# Shaping a minibinder for an Alteromonas DUF2247 protein

The binder covers a mostly helical surface of the DUF2247 domain-containing protein from Alteromonas, where aromatic and aliphatic side chains lie among charged ones. Nothing here has been assayed: the structures and all effects on binding are a model's predictions.

Target sequence: MELRLCYKTYPFKMNLAAMRQFKTKTNKDLWFTLVSFLETYIANQSKPTITLMRALYQCVDFETASEAFHALVKQGDSSIELEQIQDAMFRVGWRPVEDEDSEFIQPWPLILVDVANEIDQEFRATVSDIKKKEQTG

Starting binder, 70 residues: SSELKEELFEMVDMMEDYADEQMEKARKALEEGKASGDEELRKEAENVLEKMEKYRDFAREVREALESAQ

The predicted pose of the binder on its target:
């Protein structure tokens, strides 16, 4: 799985090591943090954009979100530092690129929603596959 | 694989431990809110208890699925 923060794409994985790193850094649970964030998005997704974004920013602060991104990304590339993640998260809006085109840089809460959704979907597929083996075996 | 199942069991253990820790803190906060008459503290504690109970139930459902597949 991959995520895009600013101009860079990062590999990521949800696993026990990511959960342990996040717990060590924040004293919080990574899975609960992601699911809660996704639930906040779902509850507000039909509301005006400013209301949705306010709810997302109030749900998880910048530092906690940066540790979540870092814990996940480090599982795909152990060389990525927290400061690199935080610098990328700070960037938002239209930015010029080399070829006179511009790229809209998504605010990090919407990126975290996408990450949480991919993790949830992968987990549901894993549980479904485990249940299918039980039924066929 | 069995390695994946072992990892998932440990992840579920972490989820349940977190829920239990947060519920214990919330129960203490609830008693403090009752004793002090702090309605806002009481409501927050009740909300945390509800959310953590649902999270623990989710973790237990995953555990049951893993155990059934053994």
């Amino acid at each position: 799985m991959e995520l895009r923060l600013c101009y860079k794409t990062y590999p990521f994985k949800m696993n026990l090591a990511a959960m342990r790193q996040f717990k060590t850094k924040t004293n919080k649970d990574l899975w609960f943090t992601l699911v809660s964030f996704l639930e906040t998005y779902i509850a507000n997704q039909s509301k005006p954009t400013i209301t949705l974004m306010r709810a997302l920013y109030q749900c998880v602060d910048f530092e906690t979100a940066s540790e979540a991104f870092h814990a996940l990304v480090k599982q795909g590339d152990s060389s990525i530092e927290l400061e690199q993640i935080q610098d990328a998260m700070f960037r938002v809006g239209w930015r010029p690129v080399e070829d006179e085109d511009s790229e809209f840089i998504q605010p990090w809460p919407l990126i975290l929603v996408d990450v949480a959704n991919e993790i949830d979907q992968e987990f549901r597929a894993t549980v479904s596959d485990i249940k299918k083996k039980e039924q066929t075996g | 694989s069995s390695e994946l199942k072992e990892e998932l069991f440990e992840m579920v253990d972490m989820m349940e431990d977190y829920a239990d820790e947060q519920m214990e803190k919330a129960r203490k906060a609830l008693e403090e809110g009752k004793a002090s008459g702090d309605e806002e503290l009481r409501k927050e504690a009740e909300n945390v208890l509800e959310k953590m109970e649902k999270y623990r139930d989710f973790a237990r459902e995953v555990r049951e699925a893993l155990e059934s597949a053994q």

The binder's first helix meets target L16, M19, R20 and K23, its second reaches target F123 and K131, and both touch target D29, W31 and F32. Each trial alters the template, meaning the best design so far.

## Trial 1

Problem: What do M14F in helix 1 and Y55N in helix 2 do?

Solution: They are predicted to weaken binding greatly. Binder F14 keeps methionine's partners and adds target L16, but the short N55 loses hydrogen bonds to target D29 and the F32 backbone, along with packing against W31. Those losses may contribute, though neither substitution is tested alone.

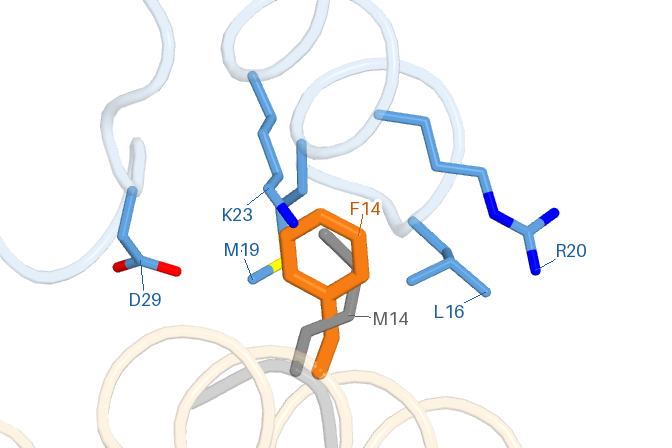
M14F, with the old side chain gray, the new one orange, and target residues including L16, M19, R20 and K23 blue. Only one of the repeated predictions is pictured each time, with dashes for its possible hydrogen bonds; the discussion ignores those that don't recur across predictions.

## Trial 2

Problem: How do L66G and A69M, near the end of helix 2, fare?

Solution: The predicted effect is negative. Binder M69 settles against target I130, while position 66 loses its faint contact there. Flexible glycine may loosen the helix.

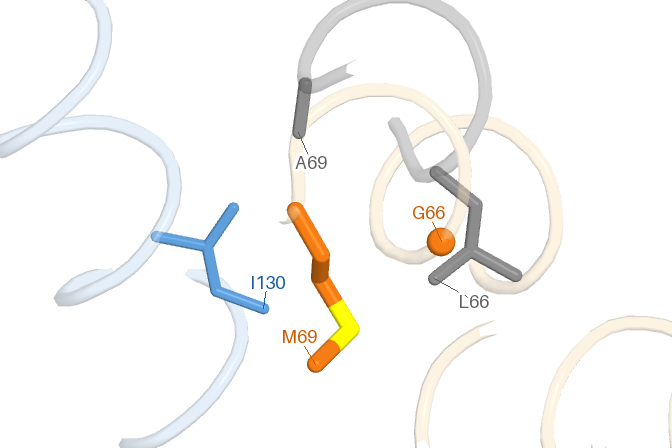
A69M and L66G beside target I130, with the old binder laid onto the new pose.

## Trial 3

Problem: What follows from Y18L, K51I and F58I?

Solution: The variant comes out far behind in the prediction. In the template, binder Y18 lies against target K28, D29 and F32, binder K51 grazes F32, and binder F58 meets target W31 and F123. The variant cannot be placed reliably, perhaps because two aromatic supports vanish together.

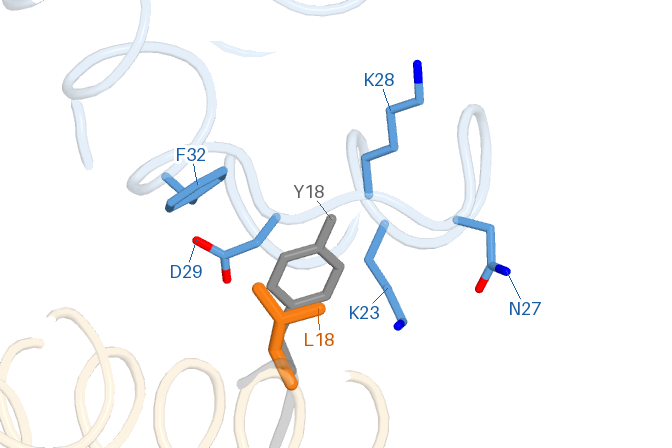
Y18L laid onto the earlier pose, near target K28, D29 and F32.

## Trial 4

Problem: What happens with E10Q and A65Y?

Solution: Predicted binding is about the same. Binder Q10 replaces a salt bridge to target R20 with a hydrogen bond, and binder Y65 reaches target V127 as well as K131. Binder F58 leaves target F123, so gains and losses may cancel.

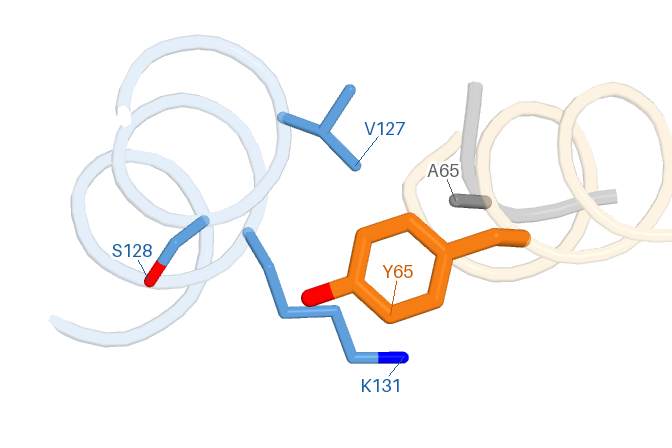
A65Y with target V127, S128 and K131.

## Trial 5

Problem: How does the template respond to M15L and M52I?

Solution: The pair is computed to be unfavorable. Binder L15 keeps target W31 and adds F32, which binder I52 still touches. The cost may lie elsewhere: binder E21 loses its salt bridge to target K23, and binder Y55 parts from target D29.

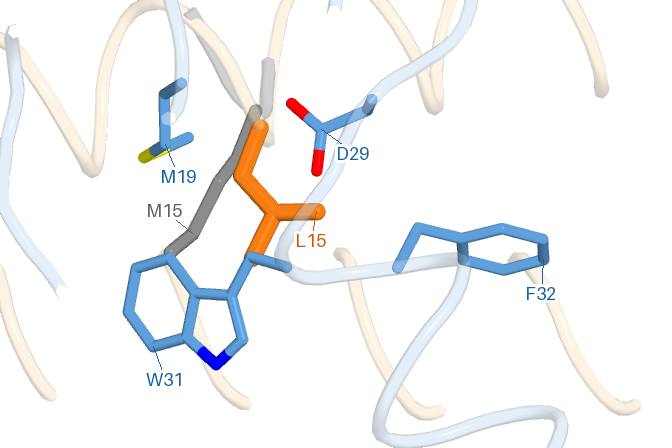
M15L among target M19, D29, W31 and F32.

## Trial 6

Problem: What is the effect of Y18I with F58Y?

Solution: It is predicted to diminish binding sharply. No dependable arrangement emerges, so new contacts cannot be read. Branched isoleucine may be a poor substitute for a flat ring against the target's K28–D29 loop.

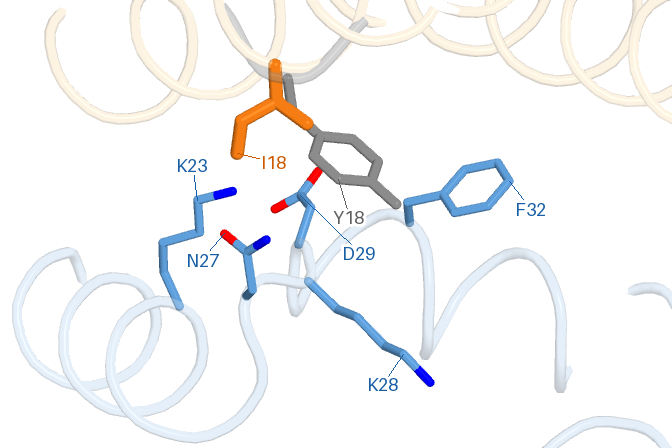
Y18I near target K28, D29 and F32.

## Trial 7

Problem: Where do Y18A, E21K and A69F lead?

Solution: The predicted effect is strongly negative, and the binder's placement is uncertain. Plausibly, alanine leaves a gap at position 18, while binder K21 repels target K23, formerly a salt-bridge partner. The role of binder F69 is unclear.

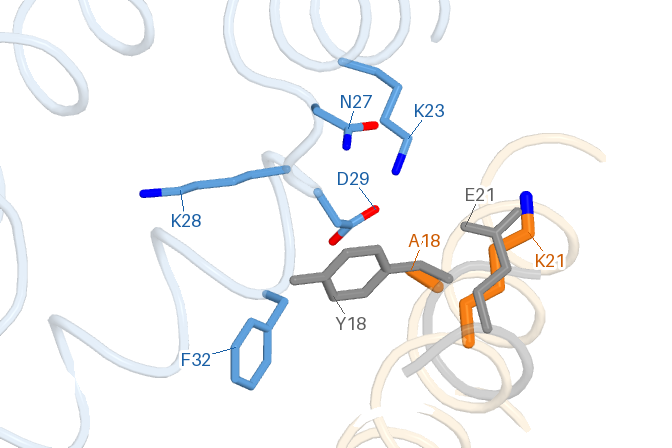
Y18A and E21K with target K23, K28, D29 and F32.

## Trial 8

Problem: What about L8K and A69I?

Solution: They are predicted to weaken binding. Binder I69 gains packing against target I130, but K8 gives up leucine's light contact with target F123, T126 and I130. A charge probably suits this largely nonpolar patch poorly.

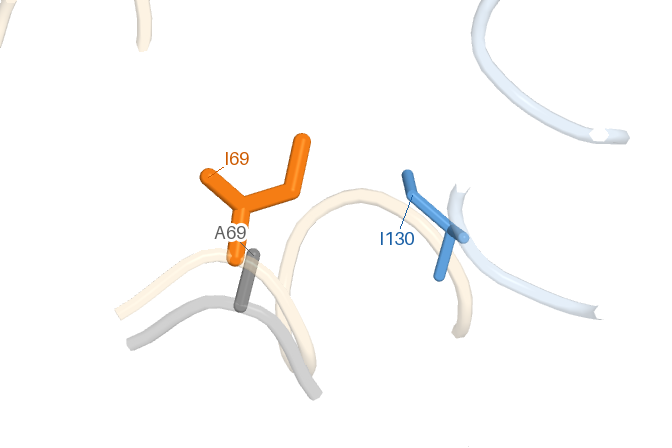
A69I beside target I130, with the old binder laid onto the new pose.

## Trial 9

Problem: How do L8E, K51P and F58Y perform together?

Solution: They are computed to be highly unfavorable. Binder Y58 retains target W31 and F123, and binder P51 still grazes target F32, while E8 has no lasting partner. These modest contact changes explain little, though proline may disturb helix 2.

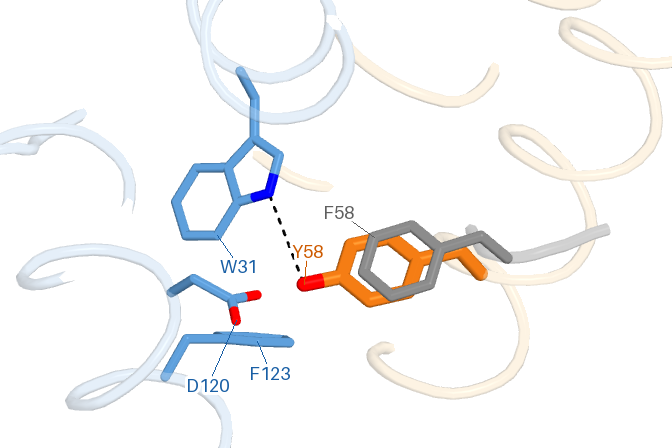
F58Y with target W31, D120 and F123.

## Trial 10

Problem: What do A65T and S68A bring to helix 2?

Solution: They are predicted to strengthen binding, and both enter the template. Binder T65 keeps target K131 and adds V127, while position 68 still only brushes target E134. Threonine's extra bulk may help, but its share is not isolated.

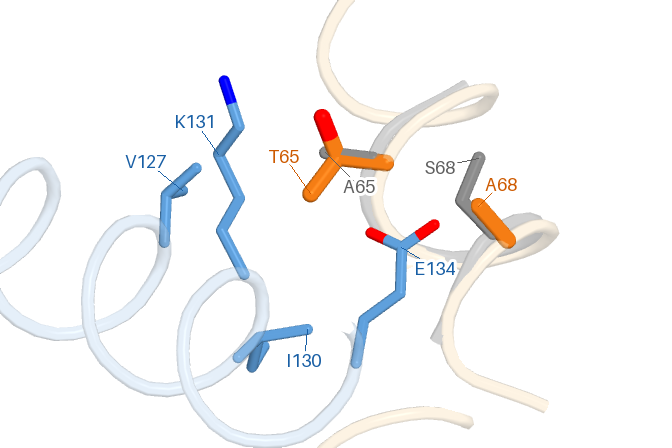
A65T and S68A facing target V127, I130, K131 and E134.

## Trial 11

Problem: What results from M14E and F58L in the binder?

Solution: The variant comes out behind in the prediction. Binder E14 trades packing against target M19, R20 and K23 for a salt bridge to R20. Binder L58 loses target F123 and scarcely reaches W31. The charge pair apparently cannot repay the lost packing.

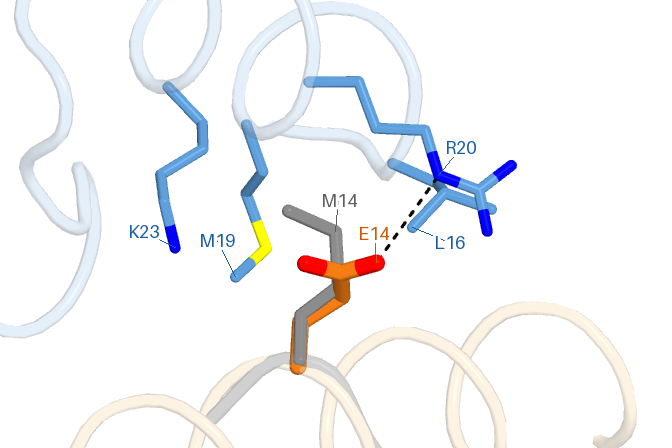
M14E among target L16, M19, R20 and K23.

## Trial 12

Problem: How do D20A, Y55Q and R60A fare?

Solution: They are predicted to boost binding, and all are carried forward. Binder Q55 has fewer partners than tyrosine but keeps the hydrogen bond to target D29 and packing against F32. Binder L8 and M11 now rest against target F123. Positions 20 and 60 make no lasting target contact, so any benefit there may reflect alanine's preference for helices.

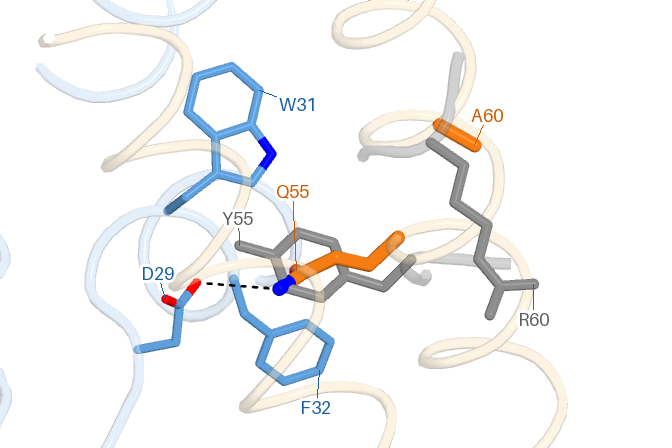
Y55Q and R60A, shown with target D29, W31 and F32.

## Trial 13

Problem: What happens with E21L and Q55N?

Solution: The predicted effect is negative. Binder L21 cannot form the salt bridge to target K23. Binder N55 still touches target F32 but loses the hydrogen bond to D29, as in trial 1, suggesting that asparagine is too short.

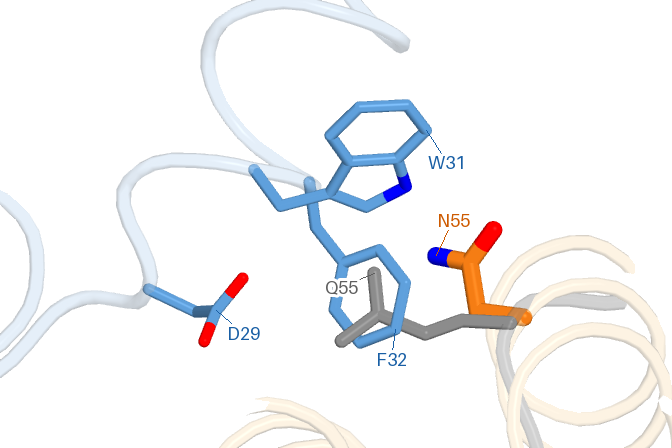
Q55N beside target D29, W31 and F32.

## Trial 14

Problem: What comes of Y18H, K51E and T65S?

Solution: The variant comes out roughly level in the prediction. Binder H18 leaves target K28 and F32 but lies against K23, N27 and D29, hydrogen bonding to the N27 backbone. Another polar ring thus seems acceptable. Binder E51 keeps target F32, and binder S65 exchanges target V127 and K131 for F123. The template stays.

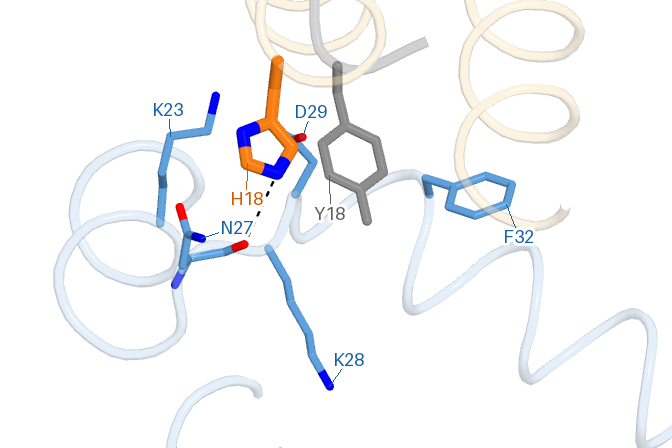
Y18H with target K23, N27, K28, D29 and F32.

## Trial 15

Problem: What do E10Q, F58V and A68S do?

Solution: They are predicted to diminish binding. Binder V58 loses target W31, F123 and R124, and binder L8, M11 and M15 also lose F123. Binder Q10 again swaps the salt bridge to target R20 for a hydrogen bond, and binder S68 eases off target E134. Since E10Q appears in neutral trial 4, the missing ring is a likelier cause.

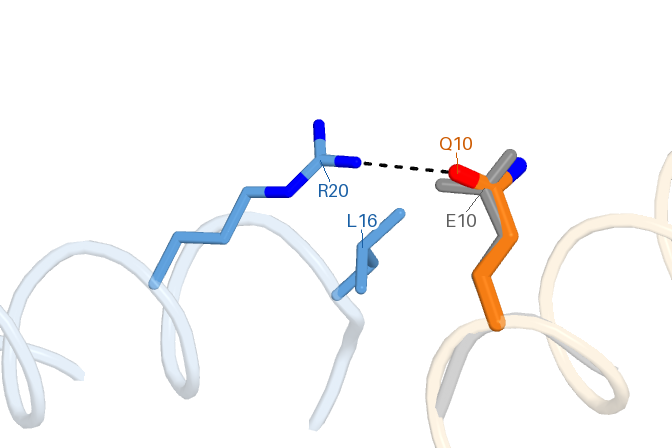
E10Q beside target L16 and R20.

## Trial 16

Problem: How do T65V and A68E compare with the template?

Solution: The predicted effect is about neutral, and neither is kept. Valine, shaped like threonine, preserves contact with target V127 and K131. Binder E68 puts a like charge near target E134, where alanine packs in the template, without evident net cost.

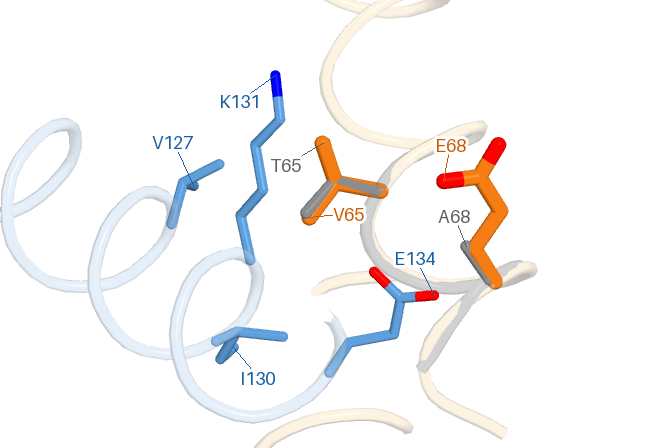
T65V and A68E facing target V127, I130, K131 and E134.

## Trial 17

Problem: What follows from L8F and L66H?

Solution: They are predicted to weaken binding greatly. Binder F8 extends from target F123 to T126, V127 and I130, while position 66 still skims I130. However, binder M14, V62 and A68 lose target K23, F123 and E134, respectively. The bulky ring may shift the binder.

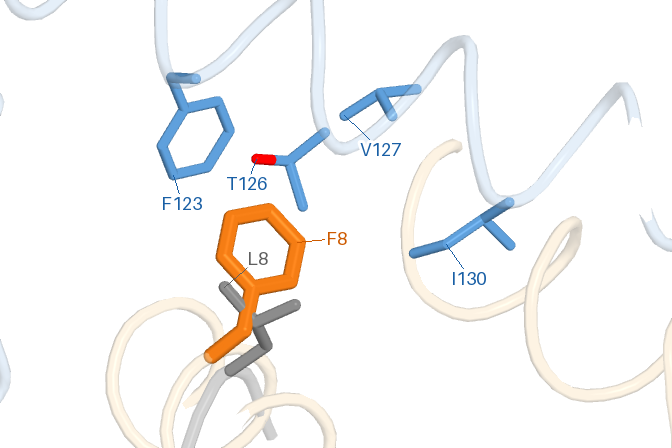
L8F against target F123, T126, V127 and I130.

## Trial 18

Problem: What is the effect of E24P and M52L?

Solution: The pair is computed to be favorable and joins the template. Binder L52 touches target F32 as methionine does, and position 24 still has no lasting target contact. Binder K51 gains hydrogen bonds to target T40 and the S36 backbone, possibly through a small repositioning, while binder A68 loses its packing against target E134.

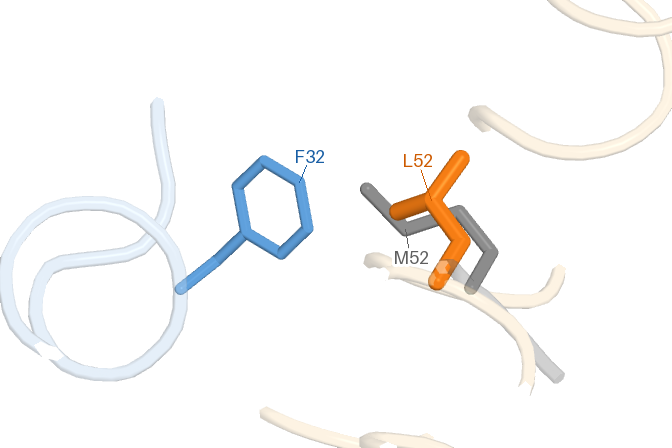
M52L beside target F32.

## What does this target want from a binder?

The best design carries D20A, E24P, M52L, Y55Q, R60A, A65T and S68A. It comes out far ahead of the start in the prediction, with a confidently modelled interface.

Final sequence: SSELKEELFEMVDMMEDYAAEQMPKARKALEEGKASGDEELRKEAENVLEKLEKQRDFAAEVRETLEAAQ

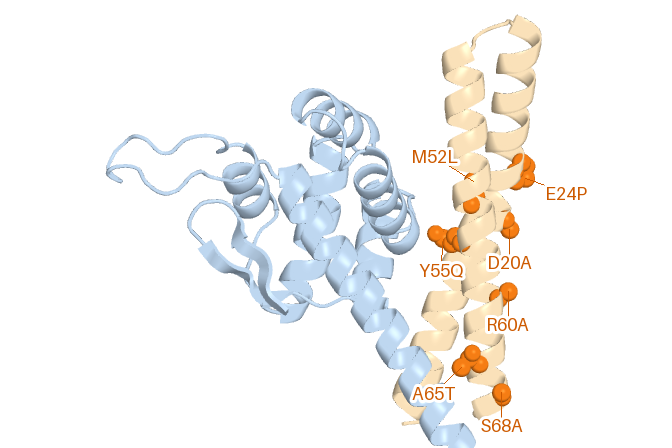
The final complex, with the target pale blue, the binder pale orange, and side chains that differ from the start as orange spheres.

The predictions favor a nonpolar core, with binder L8, M11, M14, M15, F58 and V62 covering target L16, M19, W31 and F123, and binder L52 on target F32. They favor phenylalanine at binder position 58 and a polar ring, tyrosine or histidine, at 18. Position 55 appears to need enough reach to hydrogen bond with target D29, as glutamine and tyrosine do.

Around that core, the best design pairs binder E10 and E21 with target R20 and K23, and binder K51 with target S36 and T40. Binder position 65 seems to accept varied side chains.

Because substitutions always come in groups, the cautions are inferences. The predictions disfavor aliphatic residues at binder positions 18 and 58, asparagine at 55, and a charge or bulky ring at 8. They also disfavor designs that gain contact with target I130 while giving up packing elsewhere.